# Design review: a nanobody against an Erysipelotrichaceae helix-turn-helix regulator

The surface this nanobody covers is a group of short helices and their connecting loops on a helix-turn-helix transcriptional regulator from Erysipelotrichaceae. It mixes small polar residues and exposed backbone with hydrophobic patches and several positive charges. All structures and binding changes described here are computed predictions, not experimental observations.

Target sequence: MTTGQRLRDTRLKREKTLDEVAHAIGVTATSISKYESDRIKNIPQDKLQAISEFLDVSVSYLLGLDDPINASPIVLSIDEQLLIEEYRKLSELNKETIKILCERLVEVESVKDKIVQLHL

Starting nanobody: QVKLQQSGGGLVQPGGSLRLSCAASESISSDSVMGWYRQAPGNQRELVATIDSSGSPYYADSVKGRFTISRDNAKNTVYLQMNNLEPGDTAVYYCNLVDDPSDDYIDNYWGQGTQVTVSS

Co-folded model of the target and the binder:
């Protein structure tokens, strides 16, 4: 996830509008929209700090330097987060292909057969 | 390029009042936000109050009920009335202007800073 995606996700989880966040950090609603859509990728540190305080979330989370805030007890590493972000961009057909490949690879590791796999 | 000229500030006893002002050197778009941040020695700069072009204010919890922000759009000037000042309000106060005149850029301007000292 990008910083803008984390900002949008957090804002929606806290049930805040673009205007409410903008007001609380001293920018326009249009500015928040540009941050959330990654149109403007660099959020000034003073504004990030204000966002963190208003939405009750760490600056390190917003920047992607922390574990993702998750209702589930599952903790994802950085590599796992990046993999999930790429997975989310896939078509439904390609998502199913990835799921099938993961199941097959887990089966191979469980029986400790050859790790070289002919696929698909 | 917009310049922000601050005035006001100074030394005051606890319980006293001060008024800060900040004038922009040029006309500002109708979609702009002005505000005040403050920074005590050794601390990060923190938001104090903001006001949008319609006159809708936002206050940090620490100053709510004691500080009043106002704006004169004809003069491109923002004011901060600080009442019932406490030693914890001692900081350098910075004026901030965020203006969003184009799709590719967010203008973020800071004033030179004004010292406010509340001596016990």
């Amino acid at each position: 996830m990008t910083t803008g995606q984390r900002l949008r996700d957090t804002r929606l989880k806290r049930e805040k509008t673009l205007d409410e966040v903008a007001h609380a950090i001293g920018v326009t609603a249009t500015s928040i929209s540009k941050y959330e859509s990654d149109r403007i990728k660099n959020i000034p540190q003073d504004k990030l700090q204000a966002i963190s305080e208003f939405l009750d979330v760490s600056v390190s989370y917003l920047l992607g330097l922390d574990d993702p805030i998750n209702a589930s007890p599952i903790v994802l590493s950085i590599d796992e987060q990046l993999l999930i972000e790429e997975y989310r961009k896939l078509s439904e057909l390609n998502k199913e292909t990835i799921k099938i490949l993961c199941e097959r690879l887990v089966e191979v590791e469980s029986v400790k057969d050859k790790i070289v796999q002919l696929h698909l | 390029q917009v310049k922000l000229q601050q005035s006001g500030g100074g030394l005051v006893q606890p319980g006293g009042s001060l008024r800060l002002s900040c004038a922009a050197s040029e006309s500002i778009s109708s979609d702009s936000v002005m505000g005040w941040y403050r920074q005590a020695p050794g601390n990060q700069r923190e938001l104090v109050a903001t006001i949008d072009s319609s006159g809708s204010p936002y206050y940090a919890d620490s100053v709510k009920g004691r500080f009043t922000i106002s704006r004169d759009n004809a003069k491109n000037t923002v004011y901060l009335q600080m009442n019932n000042l406490e030693p914890g309000d001692t900081a350098v106060y910075y004026c901030n202007l965020v203006d969003d005149p184009s799709d590719d850029y967010i203008d973020n301007y800071w004033g030179q800073g004004t010292q406010v000292t509340v001596s016990s």

Residues are numbered sequentially along each chain, not by an antibody scheme. In the starting model, the binder's CDR2 lies against target H23, A24 and F54, and its CDR1 meets the loop from G26 to T28. CDR3 runs from that loop past target S31 and K34 to I40, while the framework covers target D46 and K47. Each design is built on the current lead and compared with it, beginning with the starting nanobody.

Design 1. In silico, the D31Q variant's affinity improves over the starting nanobody. Binder D31, in CDR1, only grazes target T28 and T30, and the glutamine keeps just a light touch on T28. The change removes a negative charge at the edge of the interface, but the contacts do not explain the gain. D31Q is carried forward.

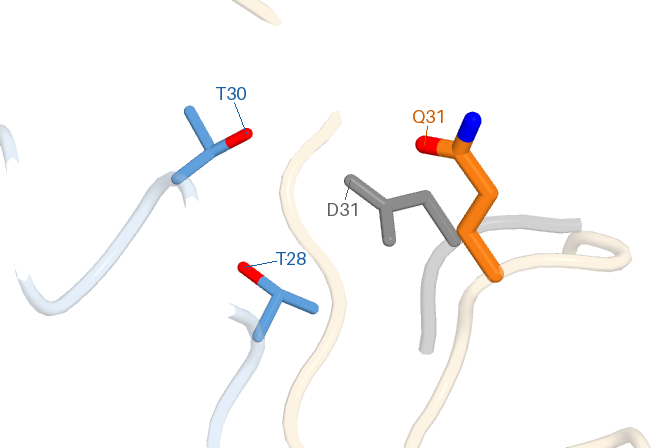
D31Q beside target T28 and T30, with the old side chain in gray, the new one in orange and target residues in blue. These views use one predicted model apiece and draw its polar contacts as dashes; the text counts only contacts that most of the models share.

Design 2. The Y58E/V98G/D100E variant probably binds far less strongly than the current lead. In the lead, binder Y58 in CDR2 rests on target H23, A24 and F54, and V98 in CDR3 sits against target G26 and V27. Binder D100, also in CDR3, hydrogen-bonds to target T28 and S31 and forms a salt bridge with K34. The variant has no reliable bound model. Losing an aromatic ring, emptying a hydrophobic contact and lengthening a closely fitted acid could each do harm, and this design cannot separate them. None is kept.

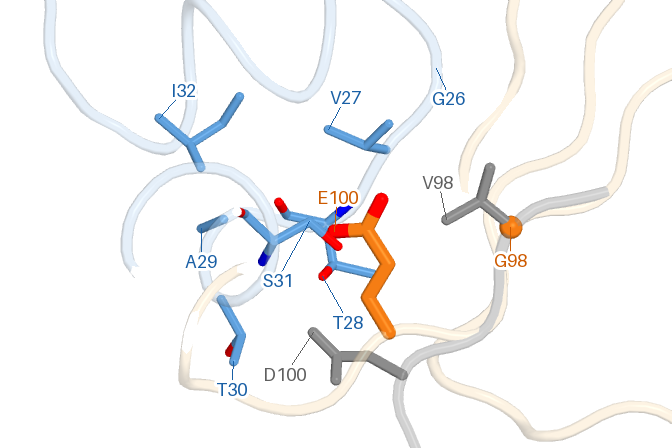
D100E and V98G near target G26 to I32, with the variant overlaid on the earlier design's pose.

Design 3. If you make V33A/D52H, predicted binding to the target goes up sharply. In CDR1, alanine keeps the valine's contacts with target G26 and V27. In CDR2, D52 only brushes target H23, whereas histidine lies against it and hydrogen-bonds to target D19. An acid near D19 has thus given way to a hydrogen-bond donor, a plausible source of the gain.

Elsewhere, binder Y37 gains packing against target K47, binder T50 meets target I25, and binder E46 is no longer close to the like charge of target E53. The smaller alanine may let the binder settle differently, so credit belongs to the pair. Both changes join the lead.

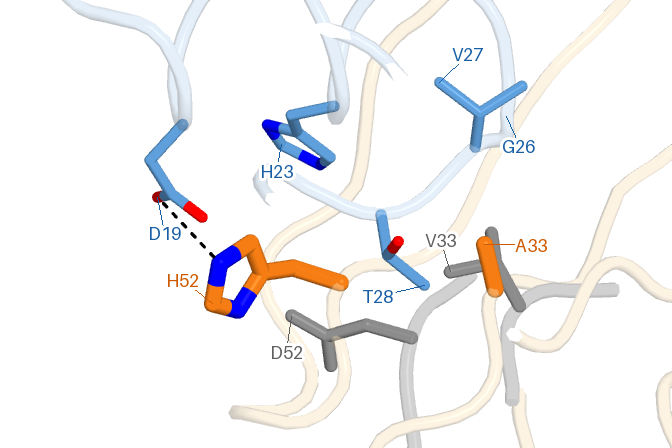
V33A and D52H with target D19, H23, G26, V27 and T28.

Design 4. The computed binding call for S56T/D100H/I106W is a large loss. In the lead, CDR2 residue S56 hydrogen-bonds through its backbone to target H23, and D100 makes its polar contacts with target T28, S31 and K34. Binder I106, in CDR3, nestles among target S31, K34, Y35 and I40. The variant cannot be placed on the target with confidence. Histidine gives up the negative charge facing K34, and tryptophan may be too bulky for the isoleucine's space, but neither is tested alone here. The lead is unchanged.

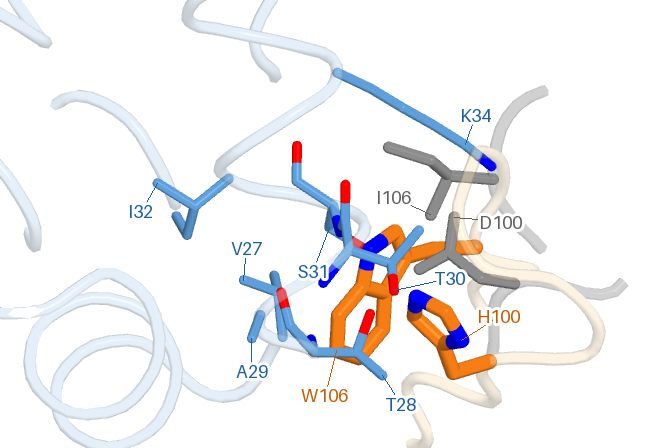
I106W and D100H near target T28, S31 and K34, with the variant overlaid on the earlier design's pose.

Design 5. The D103E/Y105E/I106N variant looks, in the model, like a much worse binder than the current lead. All three changes fall in CDR3. In the lead, binder D103 forms a salt bridge with target R39, Y105 hydrogen-bonds through its backbone to target K34, and I106 fills the space by target Y35 and I40. No dependable complex emerges. Glutamates could in principle suit these basic neighbors, which makes the polar replacement of I106 a suspect, though only one of three. The changes are dropped.

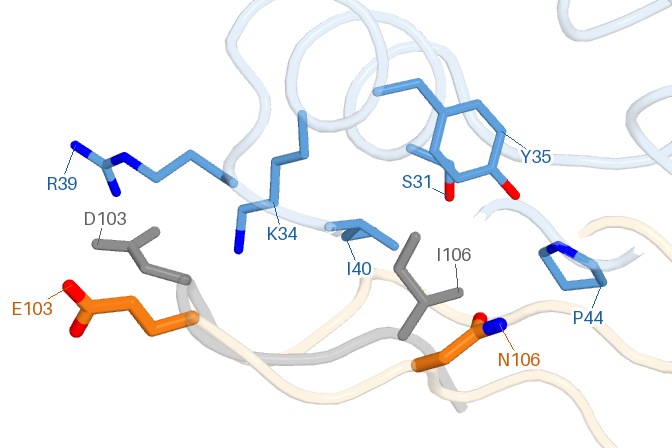
I106N and D103E with target S31, K34, Y35, R39, I40 and P44.

Design 6. With I106N alone, computed affinity falls far below that of the current lead. The isoleucine's packing against target S31, K34, Y35 and I40 gives way to an uncertain binding position. An amide is probably a poor substitute for a hydrocarbon side chain beside Y35 and I40. This change would be enough to account for design 5, which therefore says little about its two glutamates. I106 stays.

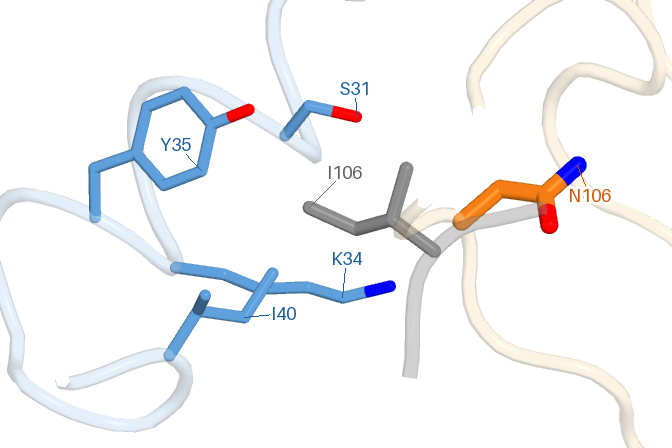
I106N among target S31, K34, Y35 and I40.

Design 7. The S56Q variant probably binds about as strongly as the current lead. Serine and glutamine make the same backbone hydrogen bond to target H23. Because the bond uses the binder's main chain, the side chain appears to have some freedom. The change offers no clear advantage and is not adopted.

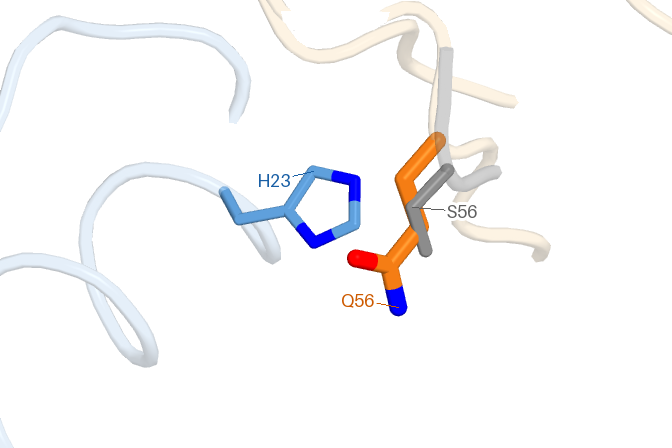
S56Q beside target H23.

Design 8. Make S56Q/I106N, and predicted binding drops steeply. The lead's bond from position 56 to target H23 and its I106 packing around target Y35 and I40 cannot be followed into the variant, whose placement is unreliable. Designs 6 and 7 separate the two changes and point to I106N as the cause, with S56Q providing no rescue. The lead stands.

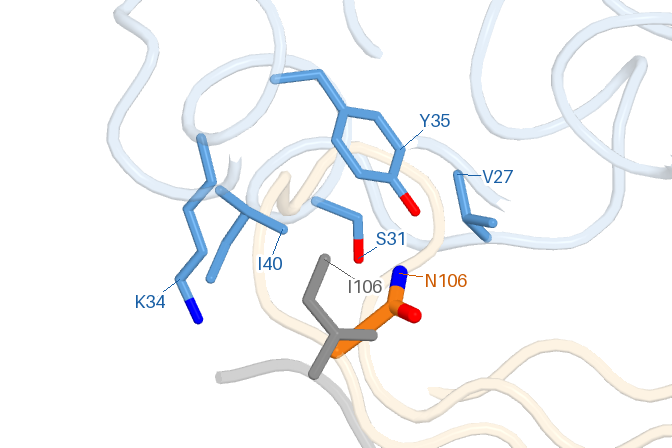
I106N near target S31, K34, Y35 and I40, with the variant overlaid on the earlier design's pose.

Design 9. For D103E/D104Y, the predicted binding call is a loss. Binder D103 lies against target R39 and forms a salt bridge with it, while the longer glutamate only skims K34 and R39. Next along CDR3, D104 lightly touches target R39 and I40, and tyrosine makes only a glancing contact with I40. The missing salt bridge is a likely explanation, suggesting that reach matters as well as charge, although the tyrosine may contribute. The pair is not kept.

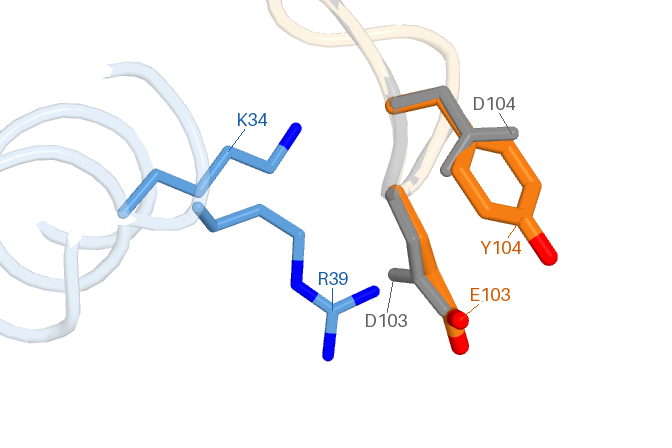
D104Y and D103E with target K34 and R39.

Design 10. By computation, I106L looks like a far worse binder than the current lead. Leucine matches isoleucine in size and hydrophobic character, yet the fit against target S31, K34, Y35 and I40 is replaced by no trustworthy pose. Together with I106N, this suggests that the site reads shape as well as polarity. Isoleucine branches closer to the backbone, which may matter for both packing and loop conformation. I106 is retained.

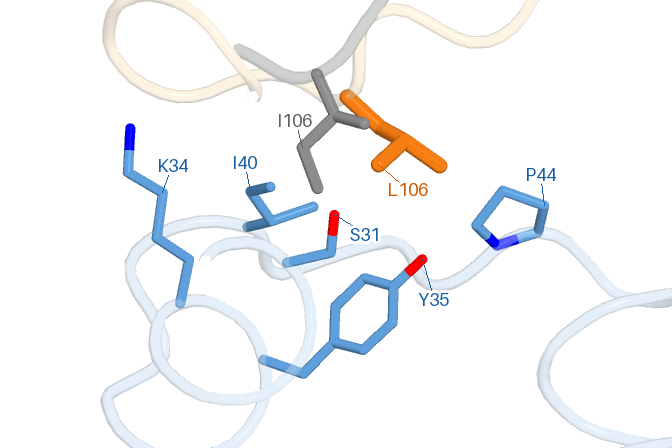
I106L with target S31, K34, Y35, I40 and P44.

Design 11. In silico, the N96K variant's affinity declines greatly relative to the current lead. Binder N96, at the base of CDR3, hydrogen-bonds to target K47. Lysine cannot accept that bond and would set one positive charge against another. The modeled binder takes a different pose, in which K96 forms a salt bridge with target D19. That new pairing evidently does not make up for leaving the original arrangement, and N96 stays.

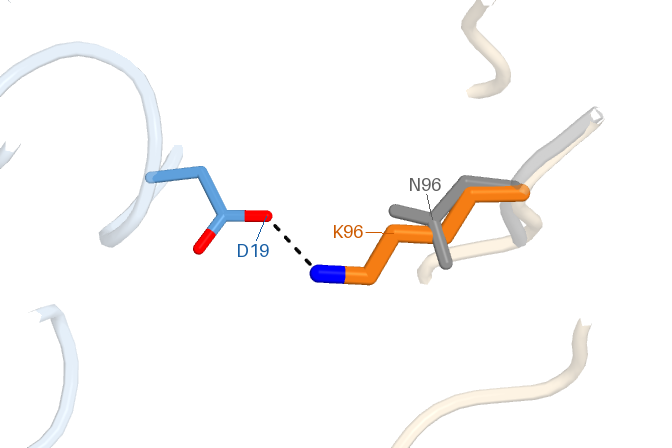
N96K and target D19, with the old and new binders superimposed.

Design 12. The I51S/P57Y/D100N variant is expected to bind much less strongly. Binder I51 and P57, in CDR2, have only marginal contact with target H23, though they may help hold the loop's shape. Asparagine at 100 could still hydrogen-bond to target T28 and S31 but cannot form the salt bridge with K34. With no credible bound structure and three simultaneous changes, the cause remains open. None is carried forward.

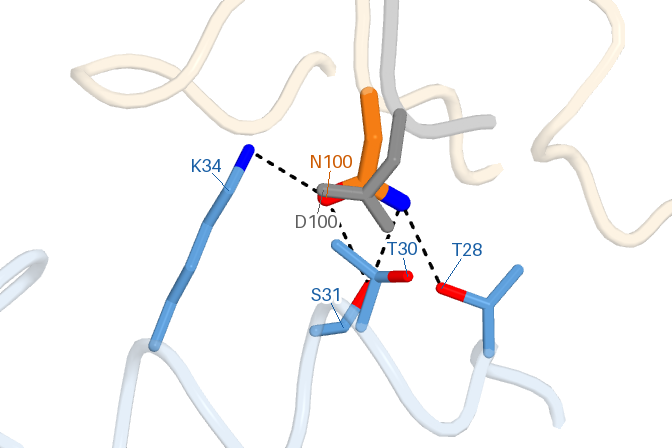
D100N with target T28, T30, S31 and K34.

Design 13. If you make S56Q/Y105E, modeled binding stays about where it is. Binder Q56 keeps the backbone hydrogen bond to target H23 and adds some packing there. E105 keeps the tyrosine's backbone hydrogen bond to target K34, while binder D100 loses its bond to the backbone of target S31. Both changed positions bond through the main chain, which may be why they tolerate quite different side chains. The lead remains as it is.

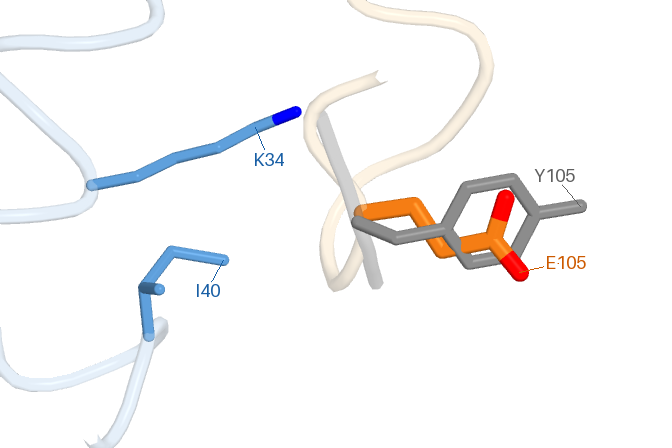
Y105E beside target K34 and I40.

Design 14. The computed call for Y58Q is a heavy loss of binding. Binder Y58 spreads its ring over target H23, A24 and F54, and with glutamine the model finds no convincing placement. A flexible polar side chain probably cannot replace that broad, flat contact. This agrees with design 2, which also removed the ring. Y58 stays.

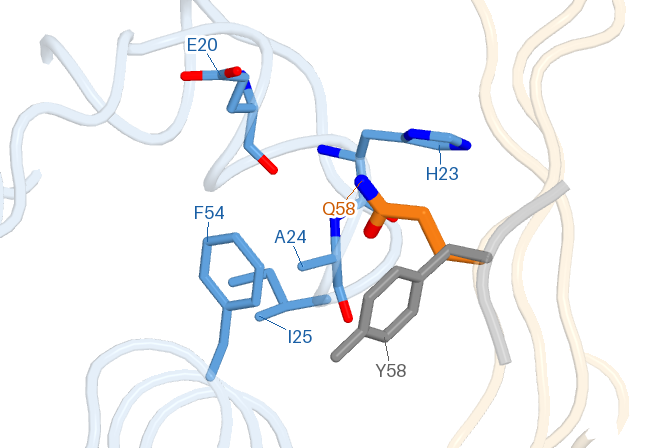
Y58Q near target H23, A24 and F54, with the variant overlaid on the earlier design's pose.

Design 15. The V98M variant looks like a much weaker binder than the current lead in the prediction. Binder V98 sits against target V27, and the methionine variant has no well-defined bound position. Methionine is also hydrophobic, but it is longer and unbranched, so the space may call for a compact side chain. The glycine in design 2 fits that reading, though it came with other changes. V98 is retained.

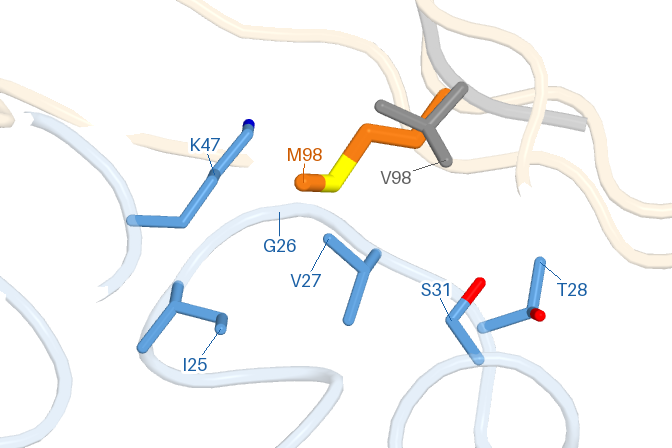
V98M near target G26, V27, T28 and K47, with the variant overlaid on the earlier design's pose.

Design 16. In silico, P101G/D104Y/Y105E improves affinity over the current lead. Within CDR3, P101 has no persistent target contact, and glycine comes lightly against target K34. Y104 rests on target R39, which D104 only grazed, and E105 preserves the backbone hydrogen bond to K34. Meanwhile, binder D100 loses its hydrogen bonds to target S31 and its salt bridge with K34.

Glycine may let the loop relax so that the tyrosine can lie against the arginine. However, D104Y was part of a predicted loss in design 9 and Y105E was part of a neutral result in design 13, so no single change earns the credit. All three are carried forward.

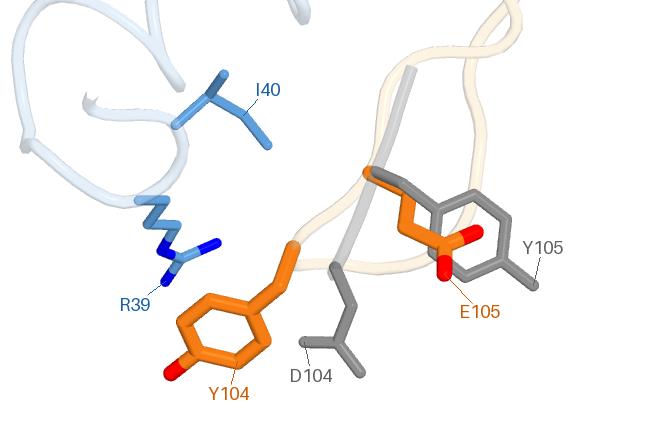
D104Y and Y105E with target R39 and I40.

The best design overall is design 16, carrying D31Q/V33A/D52H/P101G/D104Y/Y105E. It has a confidently modeled interface and is predicted to bind far better than the starting nanobody.

Final nanobody: QVKLQQSGGGLVQPGGSLRLSCAASESISSQSAMGWYRQAPGNQRELVATIHSSGSPYYADSVKGRFTISRDNAKNTVYLQMNNLEPGDTAVYYCNLVDDGSDYEIDNYWGQGTQVTVSS

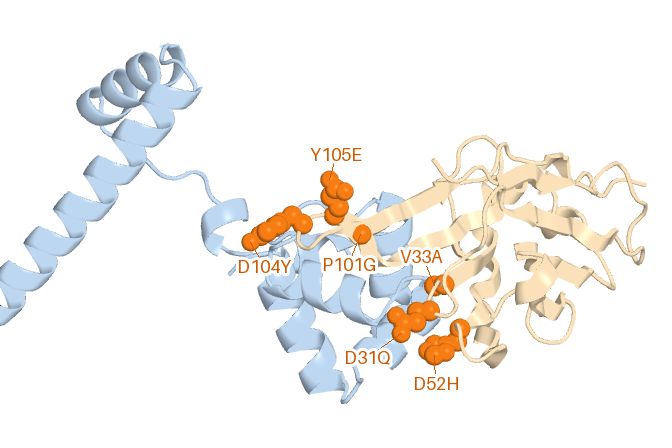
The whole final complex, with the target in pale blue, the binder in pale orange and side chains that differ from the start as orange spheres.

Against this target, the predictions favor closely fitted side chains at four binder positions. These are an aromatic tyrosine at 58 over target H23, A24 and F54, a compact valine at 98 against V27, isoleucine at 106 by Y35 and I40, and a neutral hydrogen-bond acceptor, asparagine, at 96 facing K47. Aspartate at 100, bonded to target T28, is the prudent choice, though it was never changed alone and its salt bridge appears dispensable. Binder Y37, R45 and W110 cover target D46, and T50 bonds to the backbone of H23, but these positions are untested.

The predicted gains come from around that core: glutamine at 31, a small residue at 33 paired with a histidine at 52 that reaches target D19, and the G101/Y104/E105 combination near target K34 and R39. Positions 56 and 105 bond through the backbone and seem tolerant. The models argue against a positive charge at 96, a polar replacement for the ring at 58, and, more tentatively, a longer acid at 103. They also disfavor seemingly conservative hydrophobic swaps at 98 and 106, where shape appears to count as much as chemistry.